The target was an HPt domain-containing protein from a Planctomycetota bacterium.

Target sequence: MTPLASGHPSEELRMNWSPETLAKPDTSTLEEIFDLKDEGDKEVLRELYQQLLEDGPLHVGELVHAMQKGELDEVDRISHRLKSSFGNLGFVAASALCNEIMRSARAGELDEAEEFVQHLEEAGEALVRGIATFLTTL

Starting minibinder: DPEEAEERLERQLEQILDVLEFLEDQLEELEEEEAEEGGGGERRRRWRSLFFRVINRAMKRLKEALKELEEEERRR

Co-folded model of the target and the binder:
Amino acid sequence: MTPLASGHPSEELRMNWSPETLAKPDTSTLEEIFDLKDEGDKEVLRELYQQLLEDGPLHVGELVHAMQKGELDEVDRISHRLKSSFGNLGFVAASALCNEIMRSARAGELDEAEEFVQHLEEAGEALVRGIATFLTTL
Amino acid sequence: DPEEAEERLERQLEQILDVLEFLEDQLEELEEEEAEEGGGGERRRRWRSLFFRVINRAMKRLKEALKELEEEERRR
């Protein structure tokens, strides 16, 4: 008999970590700081999104590498940076996934951390497309 | 309502600080990469220009929020 209730995350909302969900922008978060009808604010956002497109894949690659080596301090550091990047630029689900990577790495939960990192890695192309697509609407 | 205006100001302050920390972290990483690669200053200058524009816009929004709070307190 295997106890199903032990360690079961029944009270946690099950997050949809699909590439489609992760790559969905949330404009309501952006509008708390930026005015999306202001050309100056849109120029700032375009520059920030362009930088994310250039640096984001590199940081995800570093995260995957650190996870493969079991370097949990590096996993924590890189995921914290990605959480901030995605969160401040309106990719709320991707930011939440990075937060789960951070939390699991800090707890020493290698199997959970690896699973979350795999979800982020699998979403990489969709995230690039989602960010690039949103950038064209600015 | 002055309490609501104060809460809006506090939220805007927290969000602005989060954005500035994000930009500072991005600039710090860029500076570390330039030191390793010996790269030119053009990217650093672009990021500093971006950083100052974000700061200036954030300051404008904070001044507007503070002005709103002061007006709500006077109506009390």

Every structure and binding effect you will meet here was computed rather than measured.

## V19Y and R61E

The predicted outcome of V19Y with R61E was no real change in binding. One mutation enlarged a side chain on the binder's first helix, and the other reversed a charge on its second. Neither the starting design nor this variant docked convincingly, so the start remained our parent sequence.

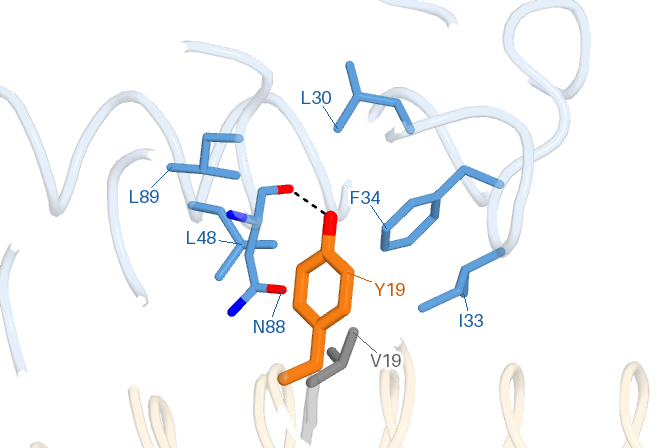
V19Y near target Leu30, Ile33 and Phe34, with the old side chain gray, the new one orange and target residues blue. Here and below, any dashes link polar atoms that lie close in one sampled model; some don't hold up in repeat predictions, and the text doesn't count them.

## E29I and R53V

E29I with R53V seemed not to matter for predicted binding. Each helix traded a charge for a branched hydrophobic group, but the binder's placement stayed uncertain, and neither mutation was kept.

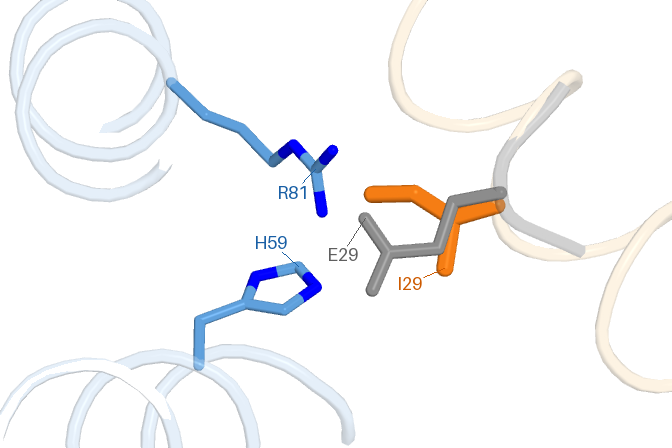
E29I beside target His59 and Arg81.

## D18E and F22E

Our model suggested that D18E with F22E did not affect recognition of the target. Lengthening one acid and replacing a ring with another acid, both on the first helix, produced no credible complex. The parent stood.

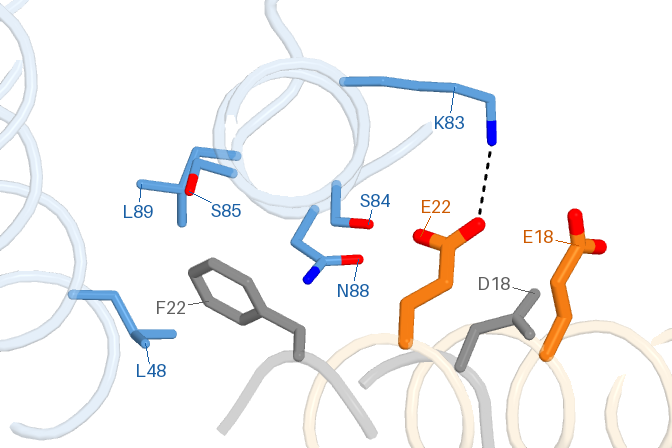
F22E and D18E near target Leu48, Ser85 and Asn88.

## R61L

The R61L variant was predicted to bind about as well as the parent sequence. Leucine, like glutamate before it at this second-helix position, left the docking unresolved and was dropped.

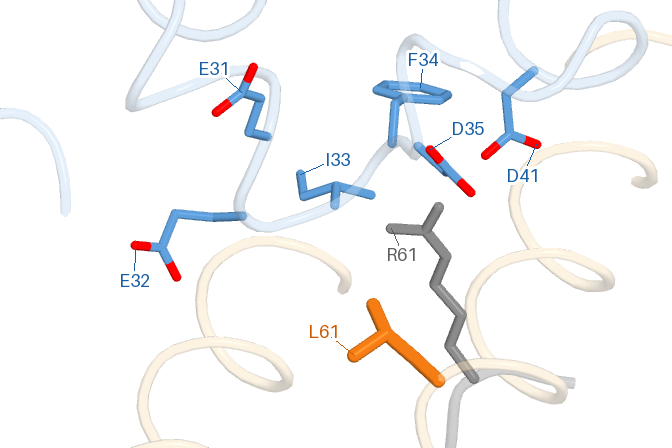
R61L near target Ile33, Asp35 and Asp41.

## F22Y and R57Y

The short version for F22Y with R57Y was that the model saw little change. A tyrosine on each helix offered both a ring and a hydroxyl, yet no dependable interface appeared, and we kept neither.

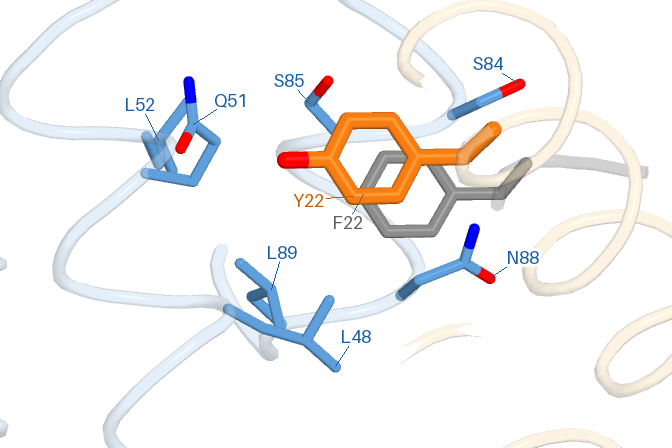
F22Y among target Leu48, Ser85 and Leu89.

## Q15V and D25W

Next came Q15V with D25W, which did essentially nothing to predicted binding. The first helix became more hydrophobic without finding a definite place on the target, so the parent stayed.

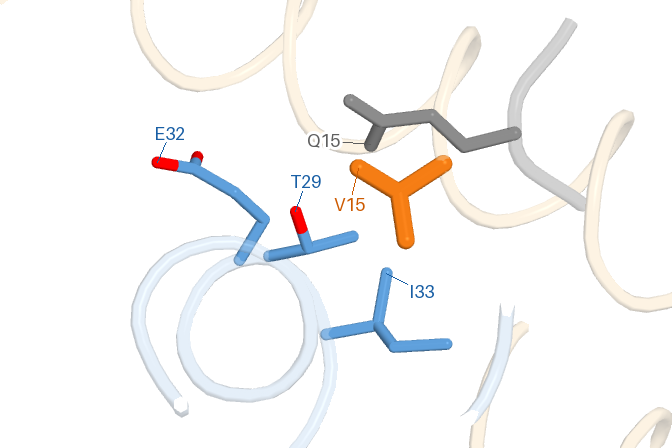
Q15V beside target Thr29, Glu32 and Ile33.

## Q15F and R57F

The computed outcome of Q15F with R57F was no appreciable change. A phenylalanine on each helix left us with no trustworthy contacts to interpret, and both were set aside.

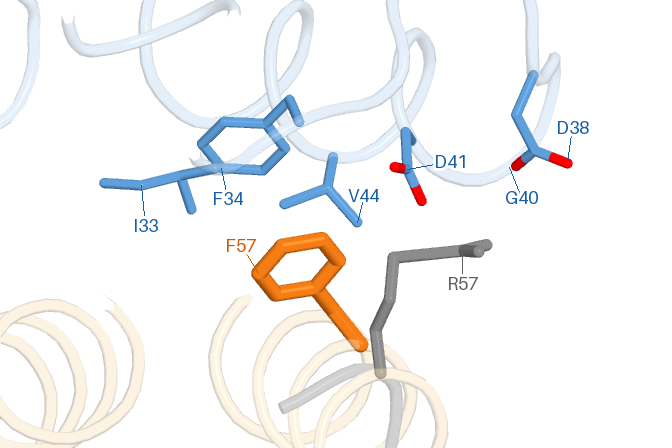
R57F near target Asp38, Asp41 and Val44.

## F22W

F22W seemed to help binding in the model, and it gave us a new parent sequence. With phenylalanine, the binder had lacked a reliable docking site. Now Trp22, on the first helix, lay against the target's Leu48, Ser84, Ser85, Asn88 and Leu89, and hydrogen-bonded to Ser85.

Why tryptophan? Its broad double ring could plausibly cover both leucines and their polar neighbors, a span that the single rings of phenylalanine and tyrosine may have been too small to bridge.

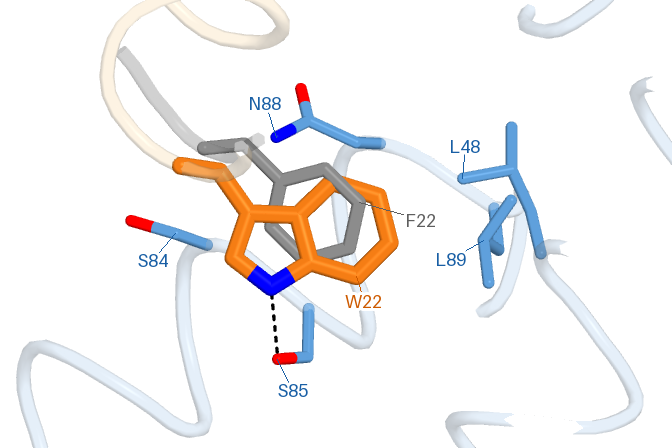
F22W among target Leu48, Ser84, Ser85, Asn88 and Leu89.

## R43K and R45K

Our model suggested that R43K with R45K left recognition much as it was. On the second helix, Lys43 kept the salt bridge that arginine had made with target Asp55, while position 45 had no lasting contact either way. Both swaps preserved charge, and neither was carried forward.

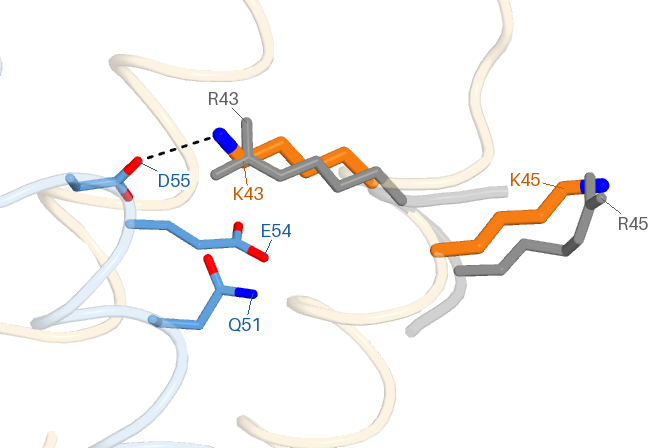
R43K and R45K, with target Gln51, Glu54 and Asp55.

## D18S and W22L

In the variant with D18S and W22L, predicted binding was weaker than in the parent. Binder Asp18 had only grazed target Asn88, whereas Trp22 had filled the patch around Leu48 and Leu89. With both replaced, the docking became unreliable. Losing the large ring was the likelier cause, though the pair did not isolate it. We retained the parent.

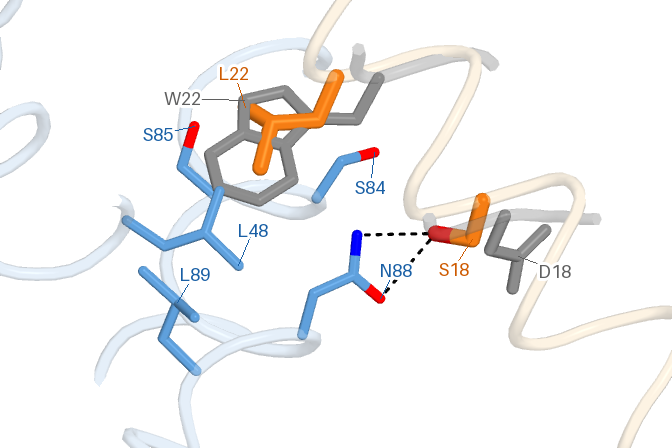
W22L and D18S near target Leu48, Asn88 and Leu89.

## D18N and R43K

For D18N with R43K, the short version was better predicted binding, and both entered the parent sequence. Binder Asn18 brushed target Asn88 much as aspartate had, and Lys43 preserved the bridge to target Asp55, so the contacts did not explain the gain. Shedding a negative charge against an acidic target may have helped, but we had changed two things at once.

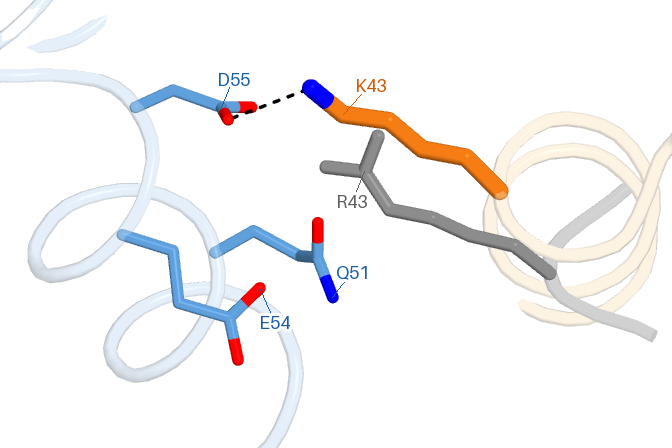
R43K beside target Gln51, Glu54 and Asp55.

## R57Y

We then looked at R57Y, and the predicted call was reduced binding. Arg57, on the second helix, had rested against target Asp41 and formed a salt bridge with it. Tyrosine still touched Asp41 and also reached target Ile33, but apparently this could not repay the lost charge pairing. Arginine stayed.

Notice that this mutation had been part of a neutral pair earlier, when there was no settled interface to damage.

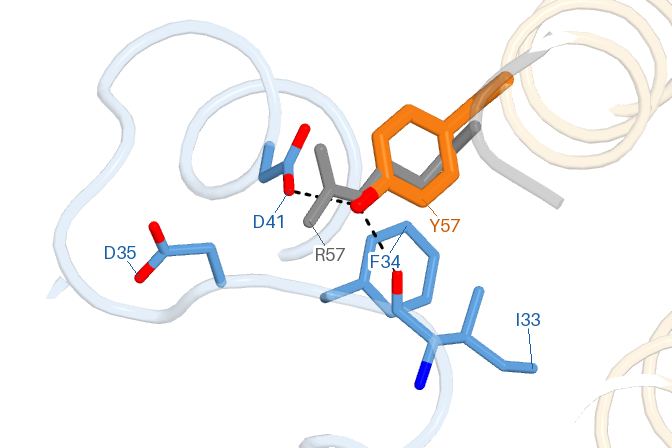
R57Y near target Ile33, Asp35 and Asp41.

## W22H

The outcome of W22H was a large loss of predicted binding. Tryptophan's contacts around target Leu48, Ser85 and Leu89 gave way to a binder the model could no longer place with confidence. Histidine is aromatic and can donate a hydrogen bond, but it is smaller and more polar, which suggested that broad hydrophobic coverage was what counted. Trp22 remained.

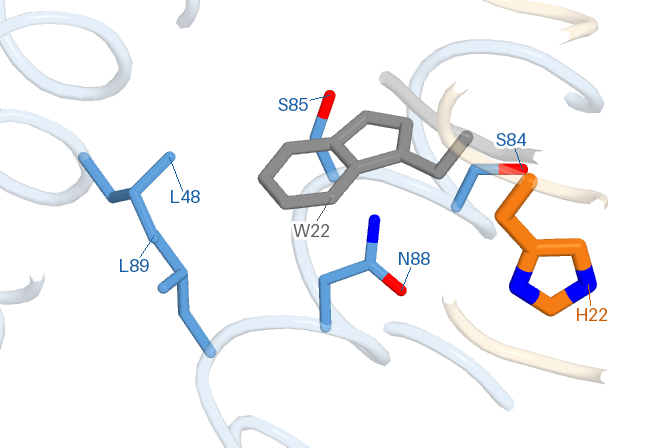
W22H among target Leu48, Ser85 and Leu89.

## Q26E

Q26E appeared to help predicted binding and joined the parent sequence. On the first helix, Gln26 had only skimmed target Arg81 and Ser85. Glutamate, nearly the same shape but charged, settled against Arg81 and formed a salt bridge, the likely source of the gain. Meanwhile, binder Trp22 lost its hydrogen bond to Ser85, so that bond seemed dispensable.

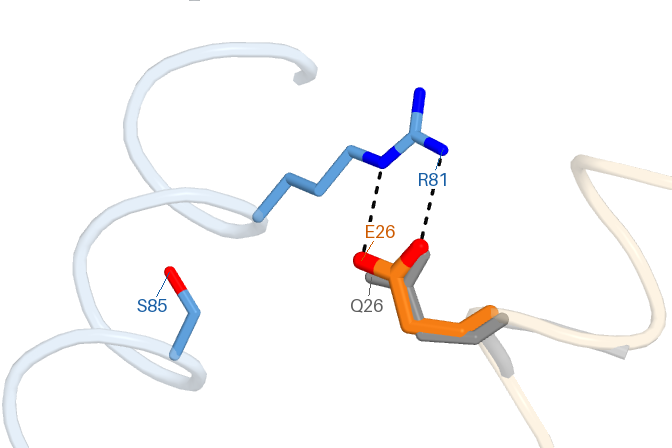
Q26E beside target Arg81 and Ser85.

## K43R

Our model suggested that K43R made no real difference to recognition. Both side chains bridged to target Asp55, although arginine also came near the like charge of target Arg81. We kept lysine. This reversal on its own pointed to Asn18 as the more probable source of the earlier paired gain.

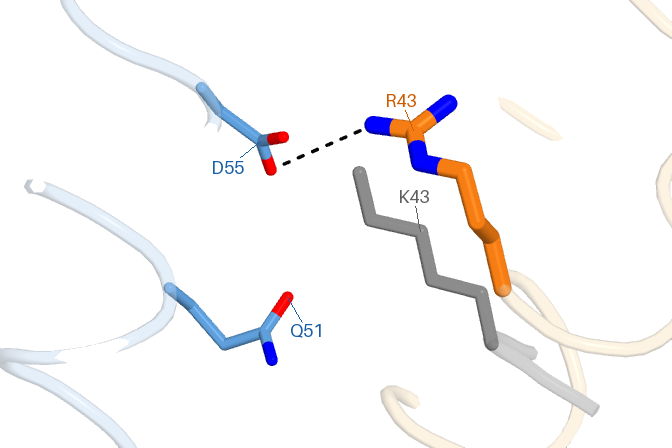
K43R beside target Gln51 and Asp55.

## R11N and W47T

With R11N and W47T, the computed bond with the target was about as strong as in the parent. Binder Arg11 had formed a salt bridge with target Glu32, and binder Trp47 had leaned on target Leu48 and Gln51, hydrogen-bonding to the latter. Neither replacement held a steady contact.

The binder also shifted. Its Gln15, Ile16 and Val19 lost contacts with target Glu32, Ile33 and Asn88, respectively, and its Glu33 approached the like-charged target Asp55. In return, binder Glu26 reached target Leu48, and binder Arg46 bridged to target Glu43. These changes may have canceled out, and the parent stood.

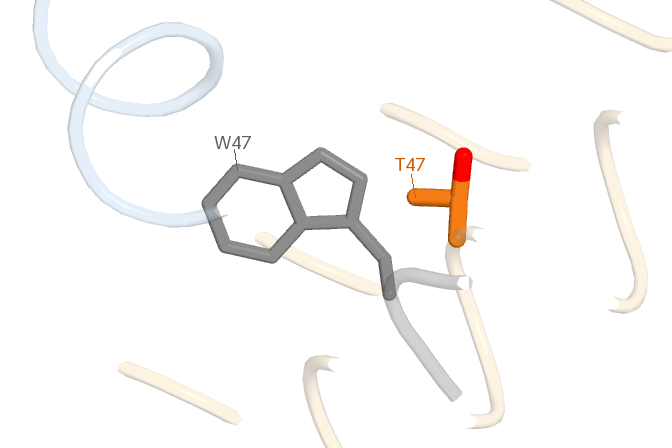
W47T, with the old binder laid onto the new pose and no target residue close enough to draw.

## Q15Y and I16L

The short version for Q15Y with I16L was improved predicted binding, and both first-helix mutations were kept. Gln15 had touched target Glu32 and Ile33. Tyrosine extended that contact to Thr29, Leu30, Phe34 and Asn88, and hydrogen-bonded to the Asn88 backbone. Leu16 sat against Ile33 as isoleucine had.

Elsewhere, binder Gln12 gained contact with target Ile33 as binder Val19 lost it, and binder Glu29 gave up its bridge to target Arg81. Tyrosine's wider reach was a plausible explanation for the gain, but neither mutation was tested alone.

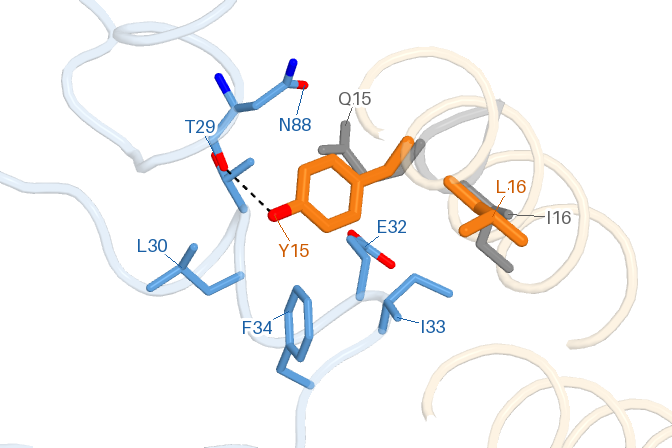
Q15Y and I16L near target Leu30, Ile33, Phe34 and Asn88.

## What the predictions favored

That variant was the best overall, with a confidently modelled interface and far better predicted binding than the start. It carried Q15Y, I16L, D18N, F22W, Q26E and R43K.

Final sequence: DPEEAEERLERQLEYLLNVLEWLEDELEELEEEEAEEGGGGEKRRRWRSLFFRVINRAMKRLKEALKELEEEERRR

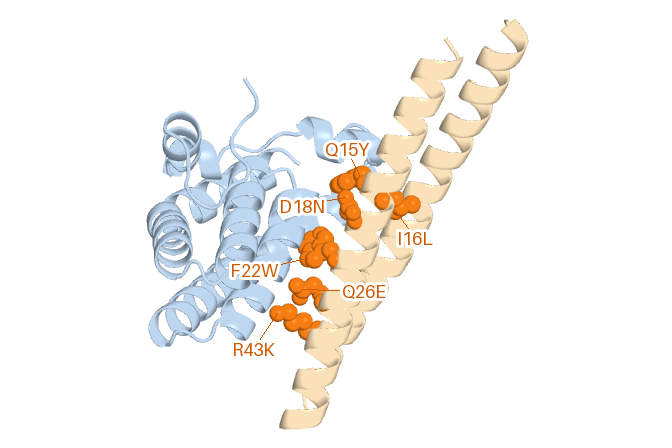
The final complex, with the target pale blue, the binder pale orange and side chains that differ from the start as orange spheres.

So what did this target want? Above all, the predictions favored tryptophan at binder position 22, covering target Leu48, Ser85 and Leu89. No smaller residue tried there gave a convincing complex. With that anchor present, they favored Tyr15 together with Leu16 against the surface around target Ile33, and probably neutral Asn18 beside target Asn88.

Around this core, they favored complementary charges: an acid at binder position 26 for target Arg81, and arginine at 57 for target Asp38 and Asp41. Either lysine or arginine served at 43, opposite target Asp55. The final model also paired binder Arg11, Glu29 and Arg53 with target Glu32, Arg77 and Glu47, respectively, though their individual value was not established.

The changes to avoid were shrinking Trp22 and trading the charge of Arg57 for a ring. And scattering hydrophobic residues along the helices brought no predicted benefit while the anchor was missing.